Designing an antibody Fv against the CBM21 domain of protein phosphatase 1 regulatory subunit 3A

A loop phenylalanine with a glutamate beside it is the most distinctive residue of this site on the target, the CBM21 domain of rabbit protein phosphatase 1 regulatory subunit 3A.

Target sequence: QLQVQKAMLESTEYVPGSTSMKGIIRVLNISFEKLVYVRMSLDDWQTHYDILAEYVPNSCDGETDQFSFKISLVPPYQKDGSKVEFCIRYETSVGTFWSNNNGTNYTLV

Starting Fv: VH: QITLKESGPTLVKPTQTLTLTCTFSGFSLTTKFLAVSWIRQPPGKALEWLALIWSSDTINNNPSLKSRLTVTKDTSKNQVVLTMTNMDPVDTATYYCARLEDNRGFDYWGQGTLVTVSS VL: DIQMTQSPSSLSTSVGDRVTITCRASQGIRNFLAWYQQKPGKAPKLLIYEATSLQSGVASRFSGSGSGTDFTFTISSLQPEDVATYFCQQMYSRVITFGQGTKLEIK

Every structure here, like every gain, loss or tie, is a computational estimate rather than a measurement. Numbering is sequential along each chain, not by an antibody scheme. Each variant is built on and compared with the incumbent, the best design so far.

Heavy-chain N60R changes a CDR-H2 asparagine whose contacts are unknown, since the starting Fv cannot be placed reliably. Following this mutation, the target is predicted to be bound better, and the variant becomes the incumbent. The arginine lies against target Phe32 and hydrogen-bonds to its backbone, so its longer reach probably supplies an anchor.

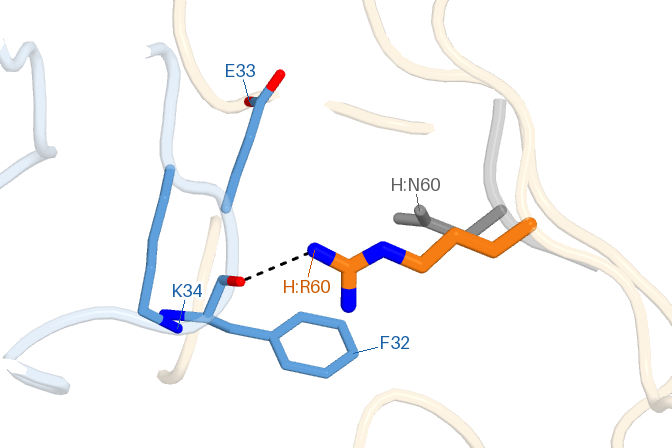
Heavy-chain N60R, with the old side chain gray, the new one orange, and target Phe32, Glu33 and Lys34 blue. The close-ups each come from a single predicted structure, whose polar contacts are dashed; the discussion ignores those that don't recur across predictions.

Heavy-chain W54Q and light-chain S93T replace a tryptophan resting on target Phe32 and Glu33 and a CDR-L3 serine grazing that phenylalanine. The pair raises predicted affinity and is kept. Both new residues make the old contacts, while heavy-chain Phe33 and Ser56 gain backbone hydrogen bonds to target Glu33. These may outweigh the repulsion from heavy-chain Asp102, now near that glutamate.

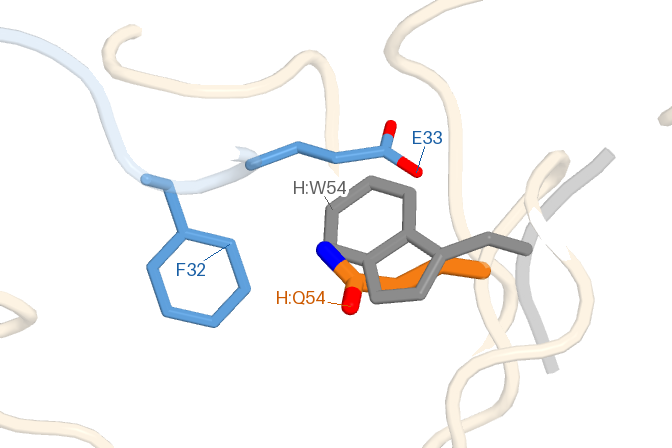
Heavy-chain W54Q beside target Phe32 and Glu33.

Heavy-chain F33S removes a CDR-H1 ring that covers target Glu33, Glu91, Thr92 and Ser93. The modelled complex appears far less stable than the incumbent's. No reliable placement remains, probably because serine cannot fill the space over that patch.

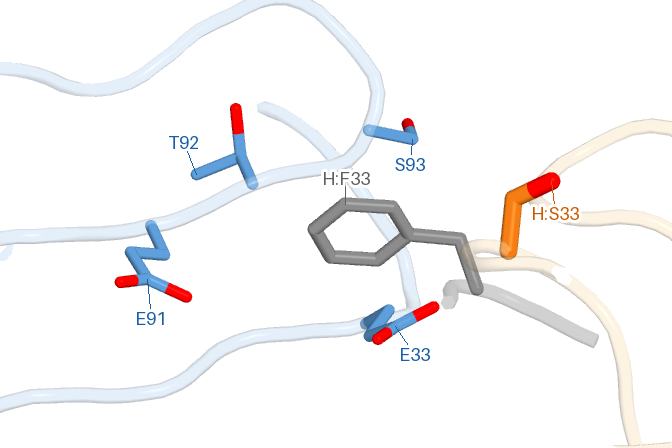
Heavy-chain F33S with target Glu33, Glu91, Thr92 and Ser93.

Heavy-chain Q54W/T58R and light-chain M91W restore the tryptophan over target Phe32 and Glu33, replace a threonine with no lasting contact, and enlarge a methionine touching target Phe32. This is predicted to be a stronger binder, and all three mutations carry forward. Heavy-chain Arg58 and Arg60 both form salt bridges with target Glu33, and both tryptophans meet target Phe32. Charge pairing and aromatic packing could each contribute.

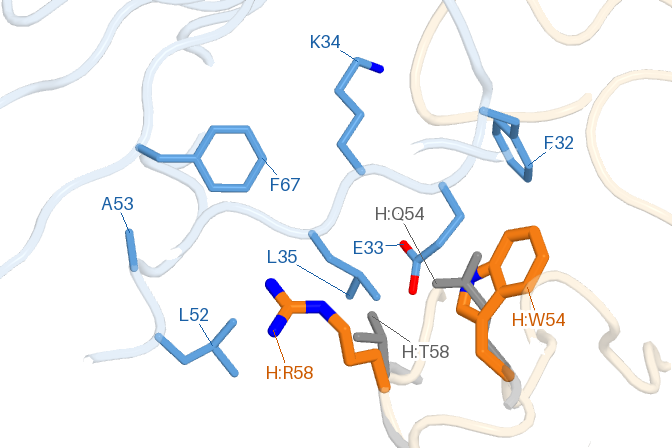
Heavy-chain Q54W/T58R near target Phe32, Glu33, Lys34 and Leu35.

Heavy-chain W54H/N103L comes with light-chain R30H. The tryptophan covers target Phe32 and Glu33, while the CDR-H3 asparagine hydrogen-bonds to the target backbone at Ile30 and Phe32, and the CDR-L1 arginine at Asn29. The variant looks like a worse binder in the model. Those bonds and the salt bridges to target Glu33 disappear, and a new bond from light-chain His30 to target Glu63 apparently cannot compensate.

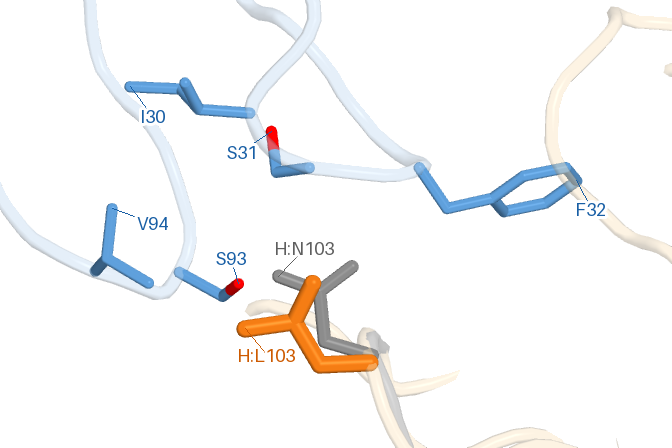
Heavy-chain N103L near target Ile30, Ser31 and Phe32.

Light-chain R30L/W91F replaces the arginine bonded to target Asn29 and shrinks the ring on target Phe32. Following these mutations, the target is expected to be bound less well. The smaller ring still packs, but leucine only skims the surface, and heavy-chain Asn103 lets go of target Ile30. Lost hydrogen bonding is a plausible cause.

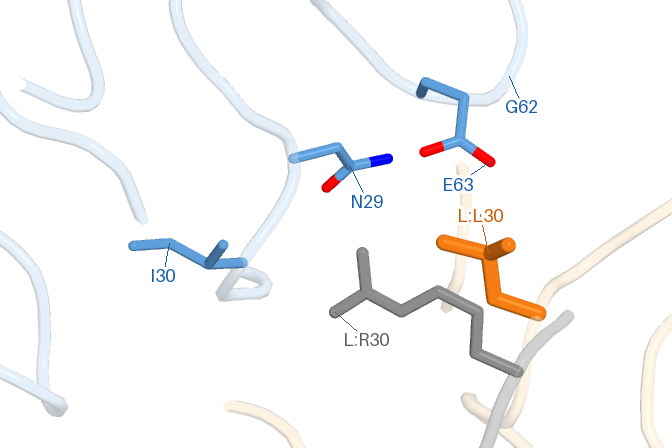
Light-chain R30L with target Asn29, Ile30, Gly62 and Glu63.

Light-chain I96Y enlarges a CDR-L3 isoleucine seated against target Phe32. It lowers predicted affinity sharply. The Fv no longer docks convincingly, which suggests there is no room for tyrosine.

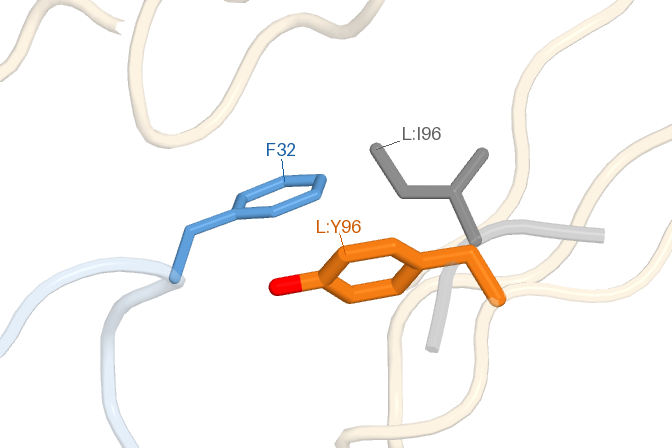
Light-chain I96Y beside target Phe32.

Heavy-chain K32R/R58T alters the salt-bridge partners of target Glu91 and Glu33, respectively, while light-chain W91E replaces a ring on target Phe32. The computed complex appears less stable. Heavy-chain Arg32 keeps its bridge, but heavy-chain Thr58 offers a neutral hydrogen bond instead, and the new glutamate sets a charge against a hydrophobic ring. Either of the latter changes could be costly.

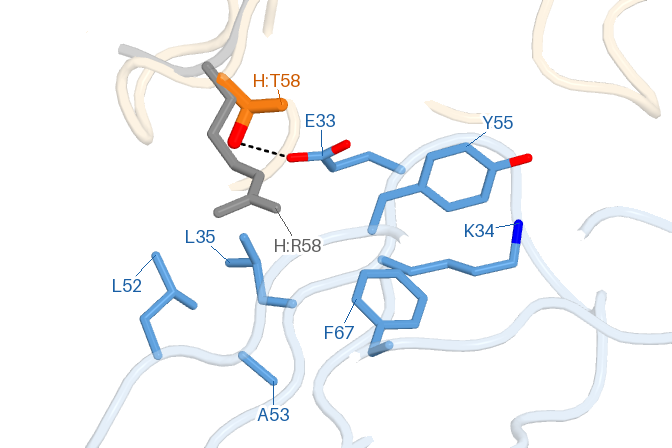
Heavy-chain R58T near target Glu33, Lys34 and Leu35.

Heavy-chain F33L and light-chain I96W trim the ring spanning target Glu33, Leu35 and Glu91 to Ser93, and enlarge the isoleucine on target Phe32. The prediction is a much weaker binder, with no dependable binding geometry. This echoes the earlier single mutations at both positions, so either may be responsible.

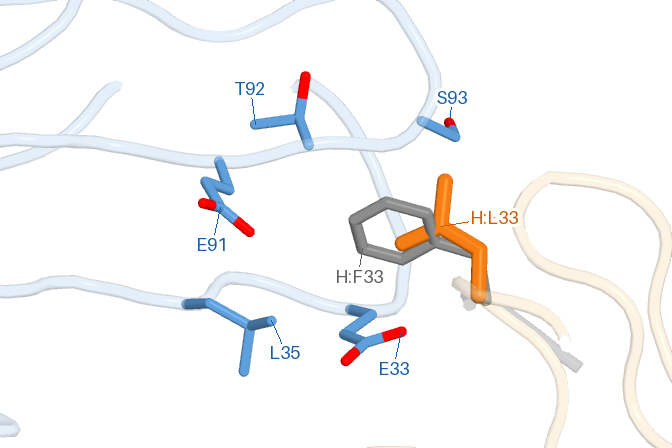
Heavy-chain F33L with target Glu33, Leu35, Glu91, Thr92 and Ser93.

Light-chain R30S/W91Q/T93S changes the arginine bonded to target Asn29, the tryptophan on target Phe32, and a threonine brushing target Phe32 and Cys60. The modelled variant looks like a worse binder. Light-chain Ser30 makes no lasting contact, and hydrogen bonds to target Ile30 and Glu63 also go. The glutamine still meets the phenylalanine, though probably with less nonpolar surface.

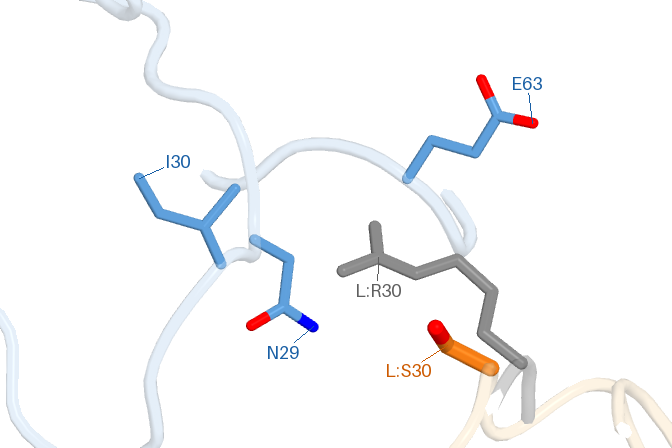
Light-chain R30S with target Asn29, Ile30 and Glu63.

Heavy-chain D102N is paired with light-chain Y92N. The aspartate hydrogen-bonds to target Ser93 and the backbone of target Phe32 and Glu33, and the tyrosine to target Asn29, Gly62 and Glu63. Following these mutations, predicted binding is worse. The asparagines add bonds to target Ser31 and Asn29, but the bond to target Glu63 goes and heavy-chain Phe33 loses some packing, which may matter more.

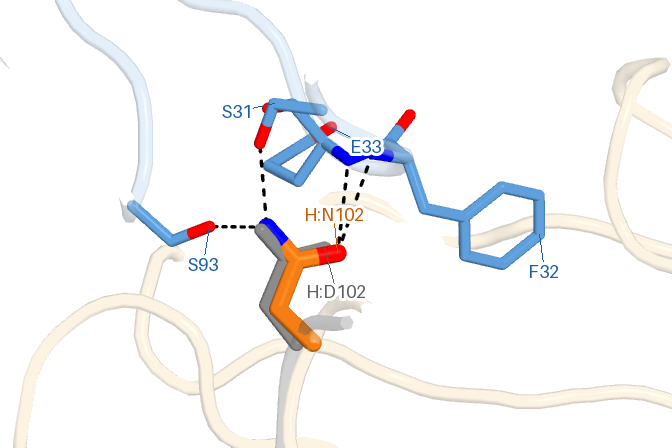
Heavy-chain D102N with target Ser31, Phe32, Glu33 and Ser93.

Heavy-chain K32R/D102N with light-chain W91E recombines mutations at the lysine paired with target Glu91, the backbone-binding aspartate and the tryptophan on target Phe32. Together they lower computed affinity greatly. The mutated positions keep their contacts, though light-chain Tyr92 loses bonds to target Asn29 and Glu63. The contacts do not explain so large a drop.

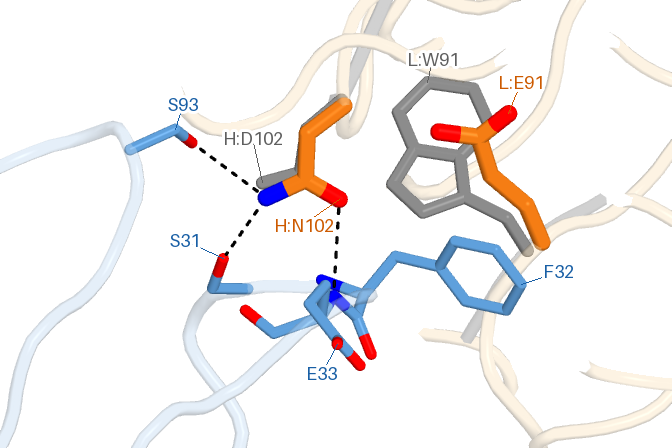
Heavy-chain D102N and light-chain W91E around target Ser31, Phe32, Glu33 and Ser93.

Heavy-chain L100F replaces a CDR-H3 leucine lying against target Phe32. The modelled complex appears more stable, and this variant becomes the incumbent. The new ring meets the same residue, plausibly with a better aromatic fit. Heavy-chain Arg58 also gains packing and a bond to the backbone of target Lys34, although some hydrogen bonds elsewhere are lost.

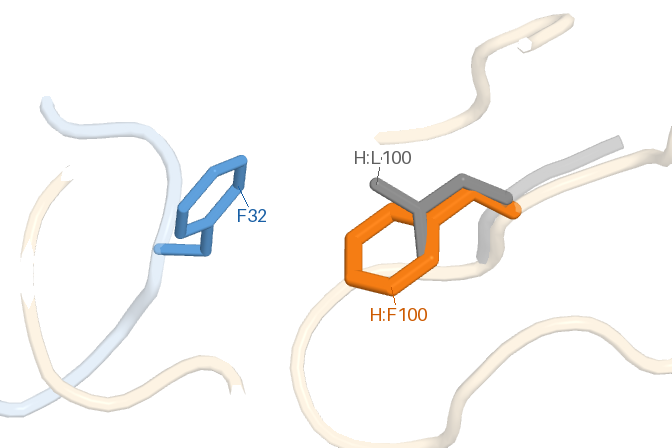
Heavy-chain L100F beside target Phe32.

Light-chain W91Q/T93S/R94P changes CDR-L3 residues resting on target Phe32, Cys60 and Tyr55, respectively. The result is expected to be a far weaker binder. All three replacements only graze the target, so looser packing is the likely cause, and proline may also reshape the loop.

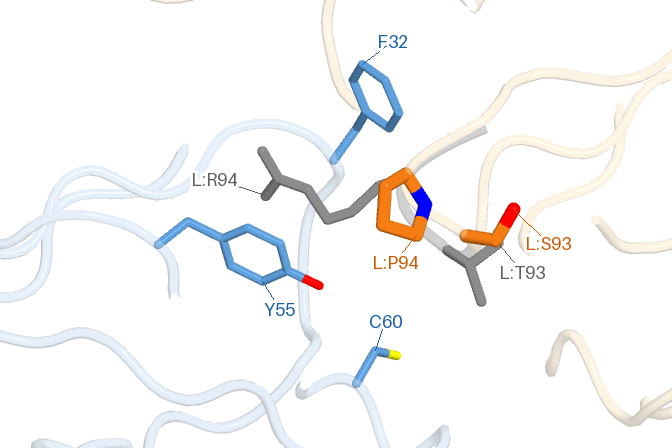
Light-chain T93S/R94P with target Phe32, Tyr55 and Cys60.

Light-chain F32L/Y92S/R94F swaps side chains lying on target Ile30, Gly62 and Tyr55, in that order. In the model it looks like neither a better nor a worse binder, so the incumbent stays. Packing on target Ile30 and Gly62 goes, perhaps offset as the serine adds a bond to target Asn29 and heavy-chain Trp49 reaches target Phe32. The new phenylalanine keeps the contact with target Tyr55.

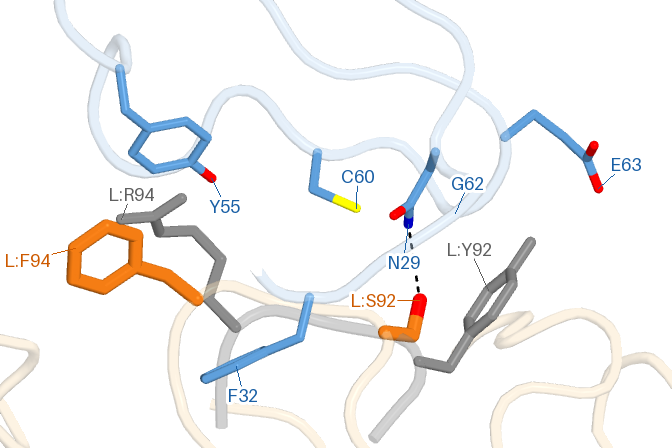
Light-chain Y92S/R94F near target Asn29, Tyr55 and Gly62.

Light-chain R30S/W91E/R94Q replaces the partners of target Asn29, Phe32 and Tyr55. Following these mutations, the target is predicted to be bound far worse. The glutamate and glutamine still pack, but arginine bonds to the target backbone at Asn29, Phe32 and Lys34 vanish. Removing two positive charges and adding a negative one probably suits this acidic site poorly.

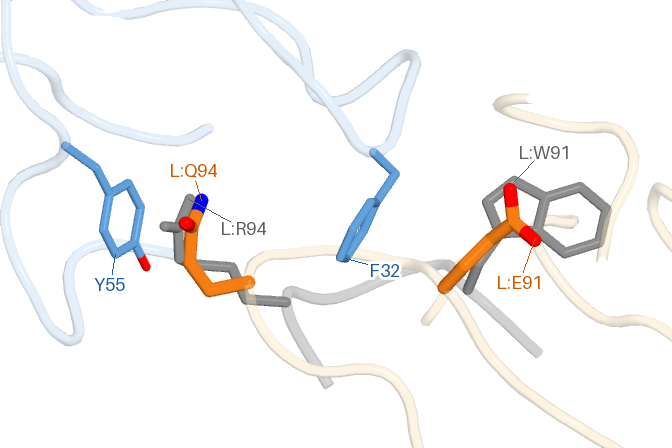
Light-chain W91E/R94Q with target Phe32 and Tyr55.

Heavy-chain F100Y/D102Q adds a hydroxyl to the ring on target Phe32 and replaces the aspartate holding the backbone of target Phe32 and Glu33. It cuts predicted affinity steeply, leaving no trustworthy placement. The fit here may be too close for either the hydroxyl or the longer glutamine.

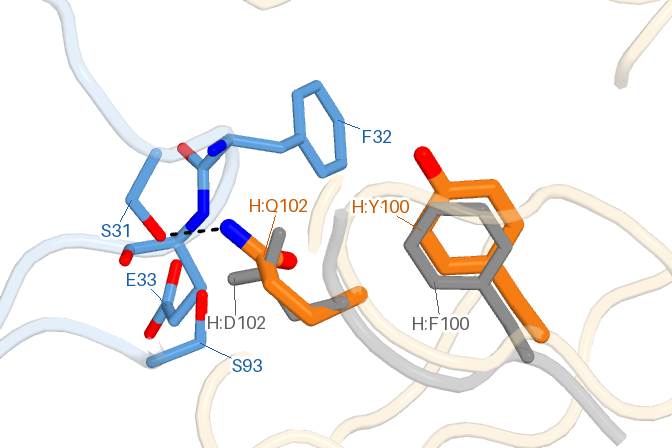
Heavy-chain F100Y/D102Q with target Ser31, Phe32, Glu33 and Ser93.

Heavy-chain D57G removes an aspartate with no regular target contact, while light-chain W91E/T93S changes the partners of target Phe32 and Cys60. The computed complex appears slightly less stable. Both light-chain replacements merely brush the phenylalanine. The loss is milder than in other variants with light-chain W91E, possibly because removing the aspartate balances the added charge.

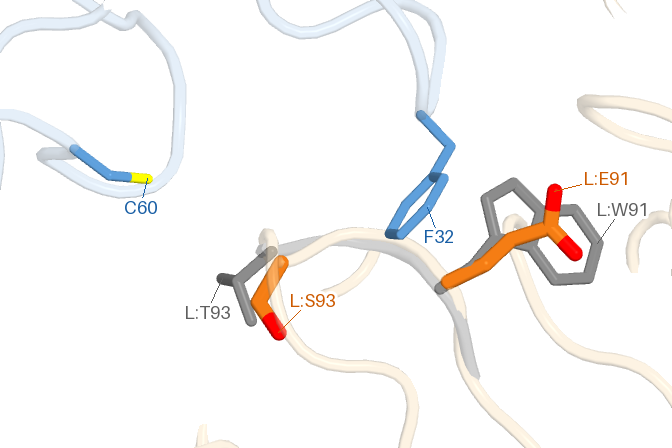
Light-chain W91E/T93S with target Phe32 and Cys60.

Heavy-chain D102I and light-chain R94V/I96W change the backbone-binding aspartate and the residues on target Tyr55 and Phe32. The model indicates a far weaker binder and cannot settle on an arrangement. Isoleucine cannot make the aspartate's side-chain hydrogen bonds, and tryptophan may crowd the phenylalanine, but the effects cannot be separated.

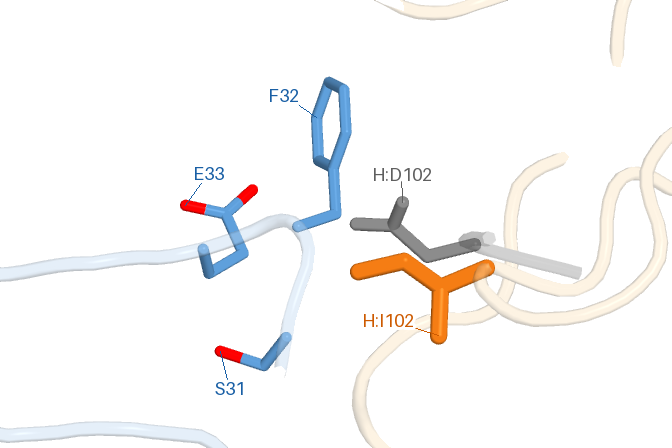
Heavy-chain D102I near target Ser31, Phe32 and Glu33, with the old binder laid onto the new pose.

The best design overall carries heavy-chain T58R/N60R/L100F and light-chain M91W/S93T. It is predicted to bind far better than the start, with moderate confidence in its interface.

Final Fv: VH: QITLKESGPTLVKPTQTLTLTCTFSGFSLTTKFLAVSWIRQPPGKALEWLALIWSSDRIRNNPSLKSRLTVTKDTSKNQVVLTMTNMDPVDTATYYCARFEDNRGFDYWGQGTLVTVSS VL: DIQMTQSPSSLSTSVGDRVTITCRASQGIRNFLAWYQQKPGKAPKLLIYEATSLQSGVASRFSGSGSGTDFTFTISSLQPEDVATYFCQQWYTRVITFGQGTKLEIK

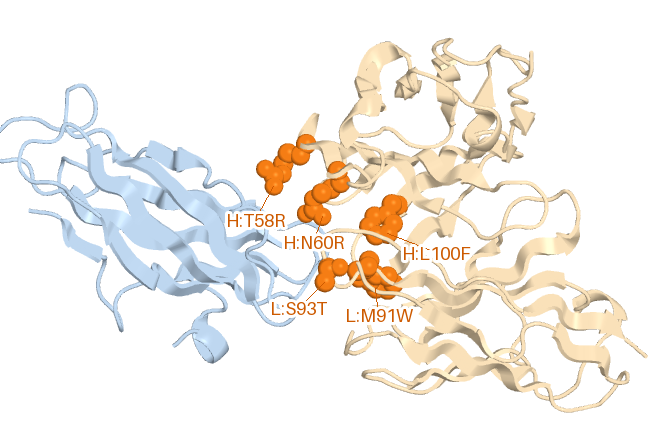
The whole final complex, with the target pale blue, the binder pale orange, and side chains that differ from the start as orange spheres.

The predictions favor a largely aromatic enclosure for target Phe32, built from heavy-chain Trp54 and Phe100 and light-chain Trp91, with a compact light-chain Ile96. They favor positive charge at target Glu33, from heavy-chain Arg58 and Arg60, and a broad ring at heavy-chain position 33. They also favor keeping the polar side chains that bond to the target backbone, heavy-chain Asp102 and Asn103 and light-chain Arg30, although these are only ever mutated in combinations. Light-chain positions 32, 92 and 94 tolerate at least one joint replacement.

By the same predictions, avoid shrinking heavy-chain Phe33, putting a large aromatic at light-chain position 96, placing a polar or acidic residue at light-chain position 91, or stripping arginines from the face that meets this glutamate-rich site.